# Designing a minibinder for a Phycisphaerae STAS domain

The target is a STAS domain-containing protein from a Phycisphaerae bacterium.

Target sequence: MSTPETGDVSSGDVPFIMNRVQDWTVVEFRTASLMDPLVLERTGQALYHLIDAEDRRMIILDFSQVQYISSQAIGIVLTMNKKLSGLKRSKFVLCGVGEKLMQLIKITRLDRLLTIKPTQEEAVKVQNIL

Starting minibinder: MSEESKVLIERLREMIETIEDLEEKGKKLDRETLYFIAEFAFYSFIDYVKEGGISEDLYDEAKDELDAFRNKGNSPESLIKLLRKFIKLIKEQ

Predicted complex (target, then binder):
Amino acid sequence: MSTPETGDVSSGDVPFIMNRVQDWTVVEFRTASLMDPLVLERTGQALYHLIDAEDRRMIILDFSQVQYISSQAIGIVLTMNKKLSGLKRSKFVLCGVGEKLMQLIKITRLDRLLTIKPTQEEAVKVQNIL
Amino acid sequence: MSEESKVLIERLREMIETIEDLEEKGKKLDRETLYFIAEFAFYSFIDYVKEGGISEDLYDEAKDELDAFRNKGNSPESLIKLLRKFIKLIKEQ
Repeated sequence: MSTPETGDVSSGDVPFIMNRVQDWTVVEFRTASLMDPLVLERTGQALYHLIDAEDRRMIILDFSQVQYISSQAIGIVLTMNKKLSGLKRSKFVLCGVGEKLMQLIKITRLDRLLTIKPTQEEAVKVQNIL
Repeated sequence: MSEESKVLIERLREMIETIEDLEEKGKKLDRETLYFIAEFAFYSFIDYVKEGGISEDLYDEAKDELDAFRNKGNSPESLIKLLRKFIKLIKEQ
């Protein structure tokens, strides 16, 4: 039995890896910067594919390596949250969010919309259904 | 006024309140953060306009306000003015 190398959807150059932990799909960003529009277009399409085509309803996004993030990248996160909210028994959790990204989330009041935990270990314990 | 308009206005107001609270507490908002917030608000406004029927006048006016923010020094005060302008534009629809 072999595991996928990177994302089950587009095999394009995306800045994340995926793992399964129990029923969770854990997406770990492997870049310090989520800023490049062309990279983010491919990233968004790959992530939406997990929801739209693969019916993955329990997703963790791990930002522990991310230092710089654009409004476009946050837009992708919001689109994922909206897509998952339309599905029954879905869960969506962010983890590894650094001080700067947390500040942006709080200032834009996205902390009221998104579930954020310190680590993947804490994130897999979340019971909240969207 | 639509429910979508009310939700966007409330978010913009809460952003203003958060910026004002940080200023009162003496927390510095660096230039990159101010610019991020401005862009986030602009694209949220543009998504609102697209859903309600696109007006070239509204897009141009919102873009002019964003550009003025970029050109006149990125301060919390100018950012709040920008956010209030977006609220005004939404209410005028």

All structures here are computer models, and the binding effects estimated from them have not been tested experimentally.

## Step 1: E14F/D30H/F36E

Q: What happens when the starting binder takes E14F in helix 1, D30H in a loop and F36E in helix 2?

A: Predicted binding is about unchanged. Salt bridges to target R112 and K100 disappear, and E36 no longer reaches target I74. New hydrogen bonds, from E36 to the backbone of target S71 and from the H30 backbone to target Q103, may compensate. The starting design remains the parent, the running best from which each variant is made.

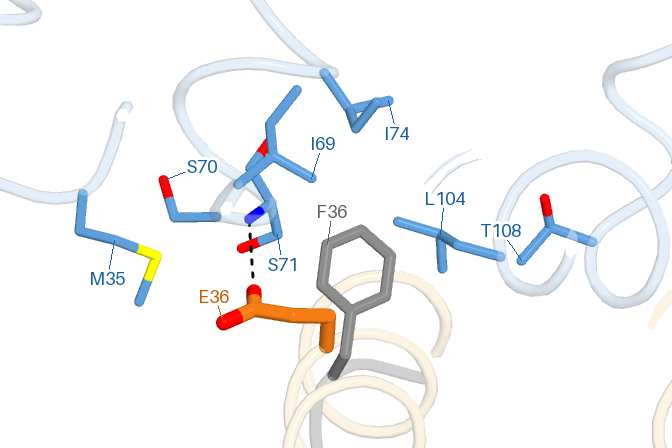
F36E near target I69, S70, S71 and I74, with the old side chain gray, the new one orange and target residues blue. Here and below, any dashes link polar atoms that lie close in one sampled model; the text goes by what most predictions agree on, which may be fewer bonds.

## Step 2: F40M

Q: Does a flexible methionine in place of this helix 2 ring matter?

A: The variant is neither a better nor a poorer predicted binder. M40 keeps target I74 and T108, trading L78 and L110 for S71. Gains elsewhere, including a salt bridge from binder D47 to target K82, may balance this. The parent stays.

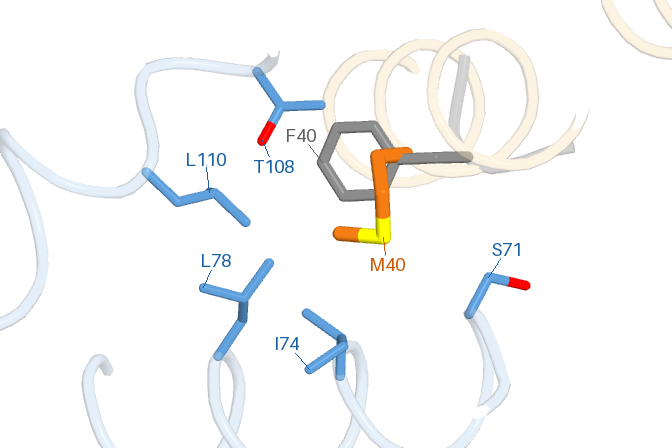
F40M beside target S71, I74, L78, T108 and L110.

## Step 3: E32Y

Q: What does replacing an acid with tyrosine in helix 2 do?

A: It makes a far better predicted binder. E32 had no stable contact. Y32 lies against target M35, Y68, I69, K100 and L104 and hydrogen-bonds to the I69 backbone. Tyrosine probably suits this patch because its ring covers nonpolar surface while its hydroxyl can satisfy a backbone group. This becomes the parent.

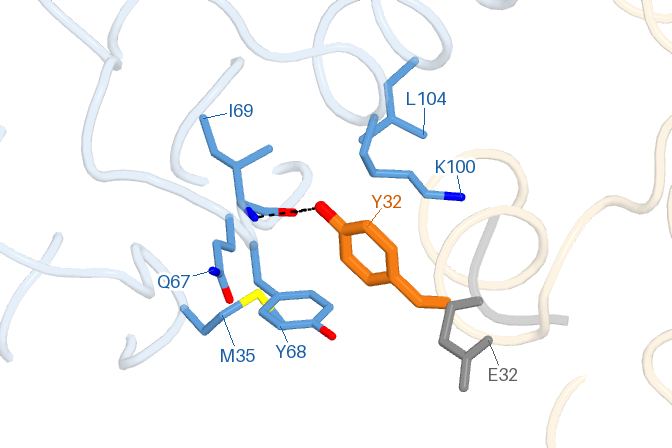
E32Y among target M35, Y68, I69, K100 and L104.

## Step 4: E14R/F36L/I37H

Q: How does a charge reversal in helix 1 fare alongside swaps at 36 and 37?

A: The result is a far poorer predicted binder. E14 formed salt bridges with target R109 and R112, whereas R14 puts a positive charge beside R109. L36 loses target S71 and I74, and H37 brings a polar ring against target L104 and I107. Repulsion and thinner packing may both contribute. The swaps are dropped.

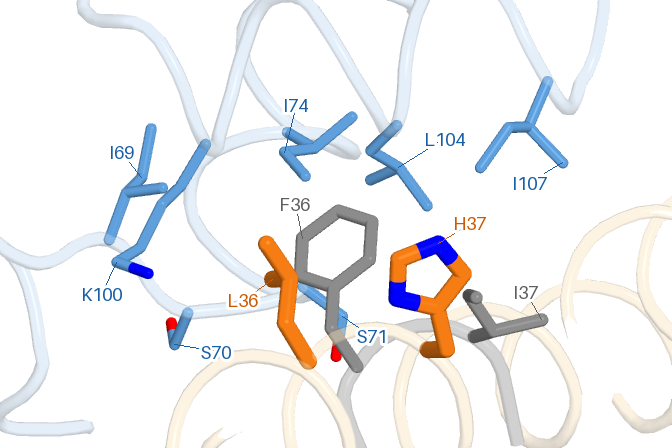
F36L and I37H near target I69, I74, L104 and I107.

## Step 5: T33D/F36W/Y43L

Q: What comes of an acid, a larger ring and a leucine along helix 2?

A: A poorer predicted binder, so the parent stays. D33 gains a salt bridge to target K100, W36 hydrogen-bonds to the target I69 backbone, and L43 meets target S71. However, binder Y32 loses its packing against target Y68 and I69, perhaps crowded by the tryptophan one turn away.

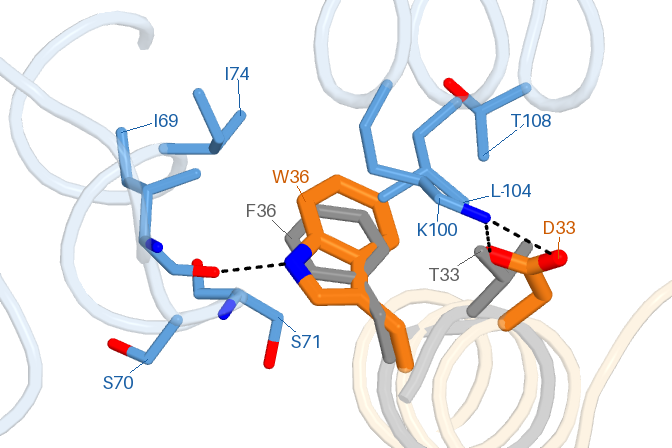
F36W and T33D near target I69, S71, K100 and L104.

## Step 6: T33S/I37L/N74I

Q: Do conservative swaps in helix 2, plus an isoleucine in a binder loop, change anything?

A: Together they give a better predicted binder, the new parent. L37 reaches target L104 as well as I107, and binder T18 gains a hydrogen bond to target R109. S33 gives up the hydrogen bond to target K100, while binder position 74 still has no lasting contact. Leucine's fit is a plausible cause, though no variant isolates it.

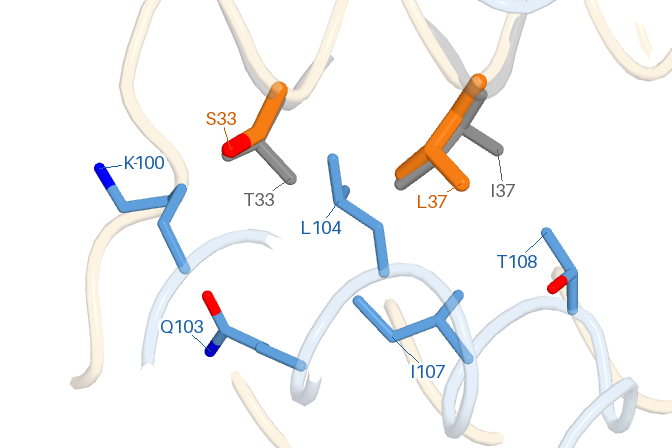
T33S and I37L facing target K100, L104 and I107.

## Step 7: D30S/Y32F/L37A

Q: What if the binder sheds a loop charge, a hydroxyl and most of a leucine?

A: It becomes a far poorer predicted binder. F32 keeps target Y68 and L104 but loses K100 and I69, including the backbone hydrogen bond. A37 falls short of target L104. S30 exchanges the salt bridge with target K100 for hydrogen bonds to Q103, apparently too little to compensate. None is kept.

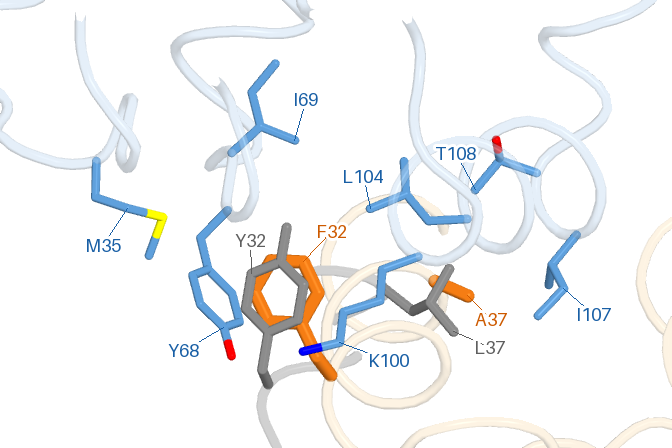
Y32F and L37A near target Y68, I69, K100, L104 and I107.

## Step 8: R11H/F36L/F40W

Q: Can helix 2 take a smaller residue at 36 and a larger one at 40, with histidine at 11 in helix 1?

A: This combination is a poorer predicted binder and is set aside. W40 adds target I74 and L78, but L36 loses target I69 and S71. H11, like R11, only grazes target T108. Binder M15 leaves T108 and binder T18 loses its bond to target R109, so the larger ring may be displacing helix 1.

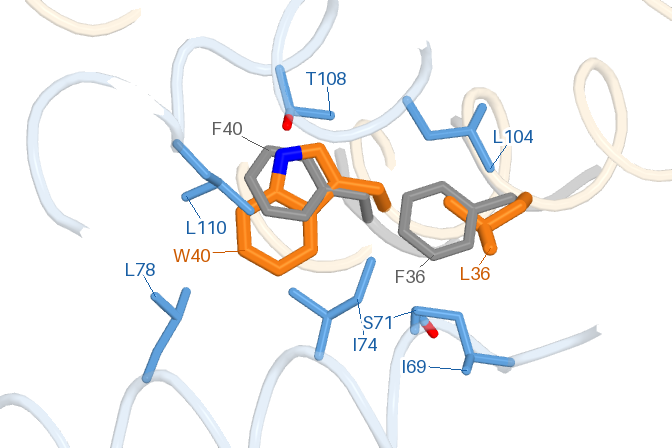
F36L and F40W near target I69, I74, L78, T108 and L110.

## Step 9: E14Q/I19M/L37F

Q: What follows from neutralizing position 14, with methionine at 19 and a ring at 37?

A: A far poorer predicted binder results, and the parent stands. Q14 still touches target R109 but cannot form the salt bridge. Position 19 stays marginal to target I107, and F37 adds target T108. Lost charge pairing or crowding could matter, but the contacts do not readily explain so large a drop.

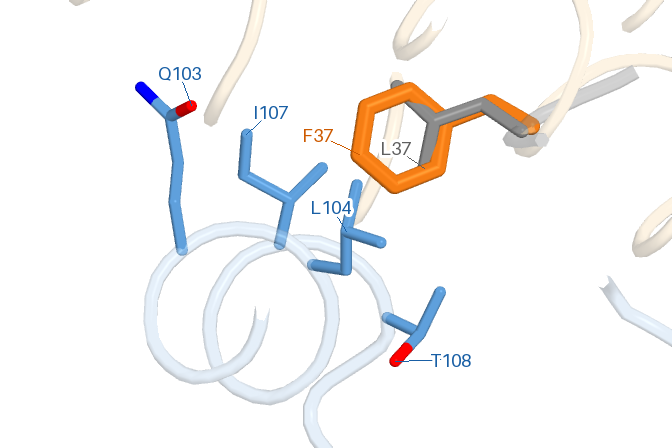
L37F against target L104, I107 and T108.

## Step 10: F40M

Q: How does methionine at 40 fare in the current parent?

A: Here it gives a poorer predicted binder and is not kept. M40 touches target S71, I74 and T108 but loses L110. That loss also occurred in step 2 without a net cost, so the swap's effect seems to depend on the surrounding design.

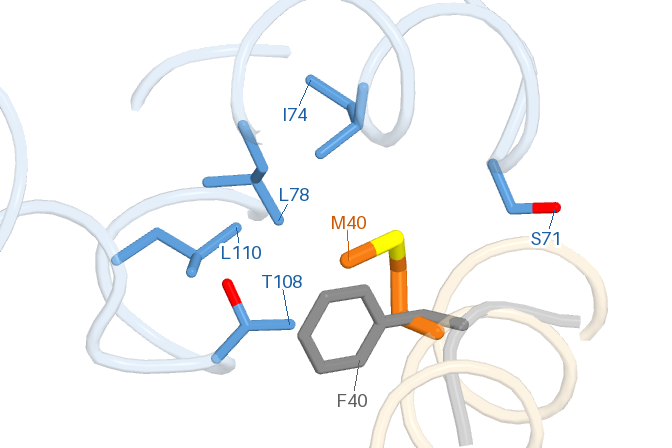
F40M near target S71, I74, T108 and L110.

## Step 11: T18V/L37E/F40Y

Q: What if a hydroxyl leaves helix 1 while an acid and a hydroxyl enter helix 2?

A: The design is a far poorer predicted binder. V18 cannot hydrogen-bond to target R109, and binder E14 loses its salt bridge there too. E37 drops target L104 and sets a charge against nonpolar I107, which is probably costly. Y40 keeps the contacts of F40. The parent is retained.

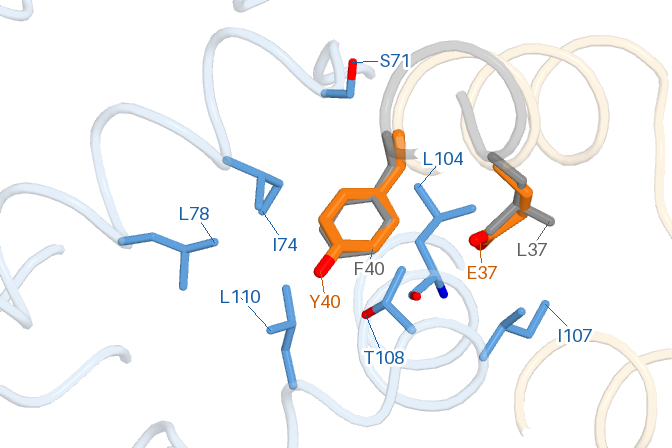
F40Y and L37E near target L104, I107, T108 and L110.

## Step 12: S33L/F36Y/E39V

Q: How does helix 2 respond to leucine, tyrosine and valine at these positions?

A: The variant is a far poorer predicted binder and is discarded. Its placement on the target is too uncertain to read contacts from. In the parent, S33 sits near target K100 and L104, F36 covers target I69 and I74, and E39 hydrogen-bonds to target S71. Added bulk or the loss of that bond might be responsible.

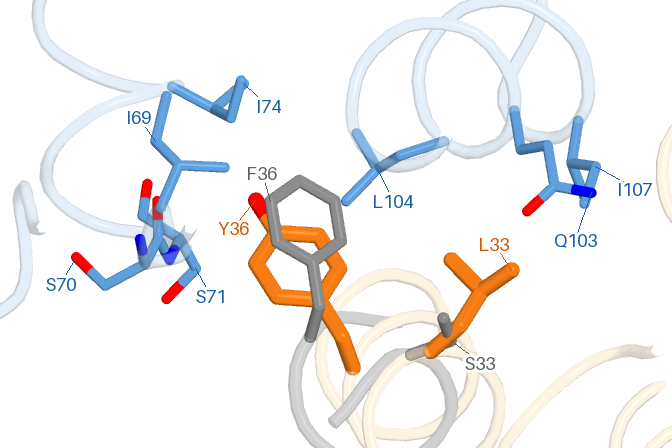
F36Y and S33L with target I69, S71, I74 and L104.

## Step 13: G73P

Q: Does stiffening a binder loop with proline matter?

A: Predicted binding stays about level, and the parent is unchanged. Neither residue at 73 holds a contact with the target. Binder T18 loses its hydrogen bond to target R109, suggesting that this bond is dispensable.

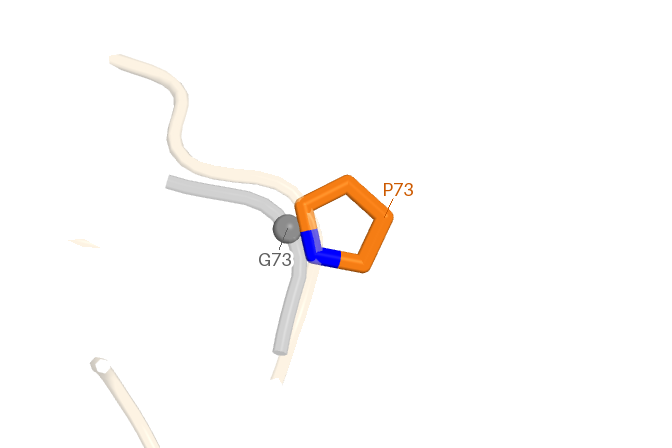
G73P, with no target residue close enough to draw.

## Step 14: R11Q/E39H/Y43D

Q: What do glutamine in helix 1 and histidine and aspartate in helix 2 bring?

A: They yield a better predicted binder, which becomes the parent. Q11 hydrogen-bonds to the backbone of target T108, a residue R11 only brushed. H39 lets go of the hydrogen bond to target S71, and D43 forms one instead. Compact polar groups may suit these sites, but the credit cannot be divided.

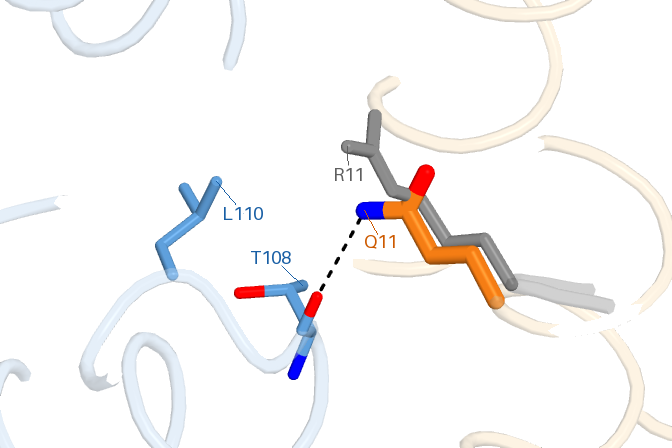
R11Q beside target T108 and L110.

## Step 15: M15R/T18M/F36Y

Q: What happens with arginine and methionine in helix 1 and a hydroxyl on ring 36?

A: The outcome is a poorer predicted binder, so these swaps are left behind. R15 and Y36 keep their predecessors' partners, but place polar groups near nonpolar surface. M18 touches target R109 without hydrogen bonding, and binder Q11 loses its bond to target T108. Any of these could contribute.

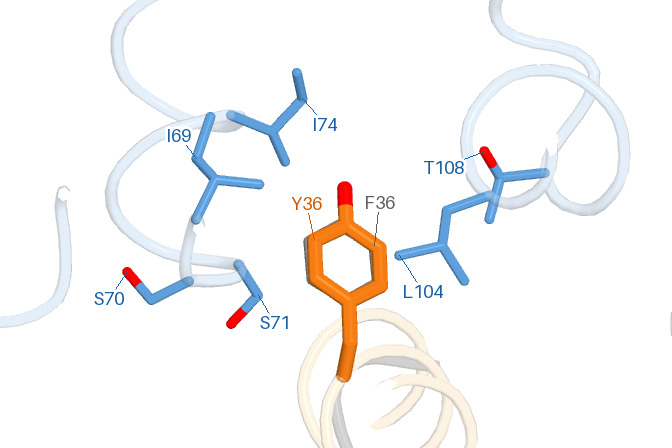
F36Y among target I69, S70, S71, I74 and L104.

## Step 16: T18D

Q: Does an acid at 18 in helix 1 make a difference?

A: It is a comparable predicted binder, and the parent stays. D18 retains target I107 and turns the hydrogen bond with target R109 into a salt bridge. Binder E14 already pairs with that arginine, so another acid may add little.

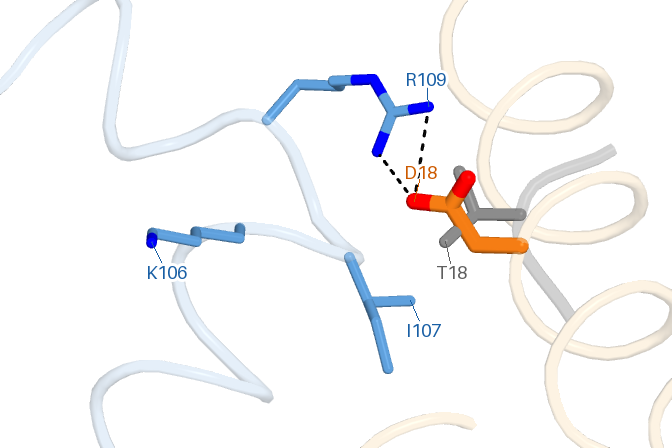
T18D near target K106, I107 and R109.

## Step 17: F36P/L37K/D43W

Q: What do proline, lysine and tryptophan do to helix 2?

A: They produce a far poorer predicted binder with no reliably modeled position on the target. Proline removes a ring and may distort the helix, lysine brings charge toward target L104 and I107, and tryptophan replaces the acid that bonded to target S71. These explanations are tentative, and the parent holds.

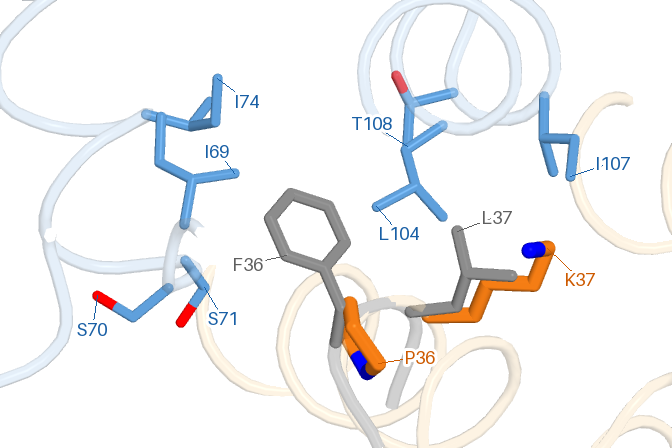
F36P and L37K, overlaid on the parent's pose, near target I69, I74, L104 and I107.

## Step 18: L22V/H39K/F40V

Q: How do valines at 22 in helix 1 and 40 in helix 2 fare, with lysine at 39?

A: This is a poorer predicted binder, and it is not adopted. V22 pulls back from target I107, and V40 loses target I74 and L110 while gaining S71. K39, like H39, hardly meets S71. The valines are probably too short to cover these nonpolar surfaces.

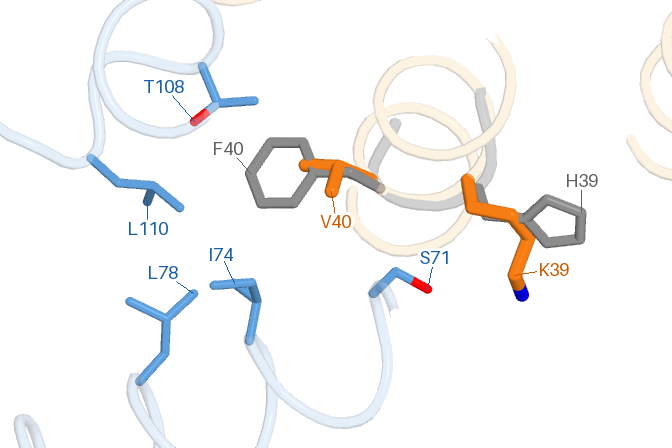
F40V and H39K near target S71, I74, T108 and L110.

## The overall best design

The step 14 design carries R11Q/E32Y/T33S/I37L/E39H/Y43D/N74I. It is a far better predicted binder than the start, with a confidently modeled interface.

Final sequence: MSEESKVLIEQLREMIETIEDLEEKGKKLDRYSLYFLAHFAFDSFIDYVKEGGISEDLYDEAKDELDAFRNKGISPESLIKLLRKFIKLIKEQ

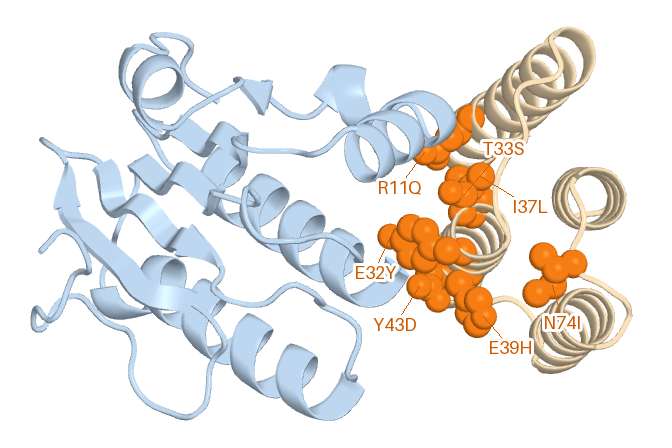
The final complex, with the target pale blue, the binder pale orange and side chains that differ from the start as orange spheres.

## What this target wants

The predictions favor a nonpolar face on binder helix 2. The clearest preference is tyrosine at 32, covering target M35, Y68, I69, K100 and L104 and bonding to the I69 backbone. Phenylalanine suits 36, against target I69 and I74, and 40, against target T108 and L110, although each was replaced without net cost in the starting design. Leucine suits 37, over target L104 and I107. Binder M15, L22 and L29 also cover I107.

Around this core, the models favor polar partners: binder E14 for target R109 and R112, D30 for target K100, Q11 for the target T108 backbone, D43 for target S71, and threonine or aspartate at 18 for target R109.

They argue against positive charge at 14, shrinking 40, bulkier rings at 36, proline within helix 2, and charged, tiny or aromatic residues at 37. These warnings come largely from combined swaps, so each is an inference.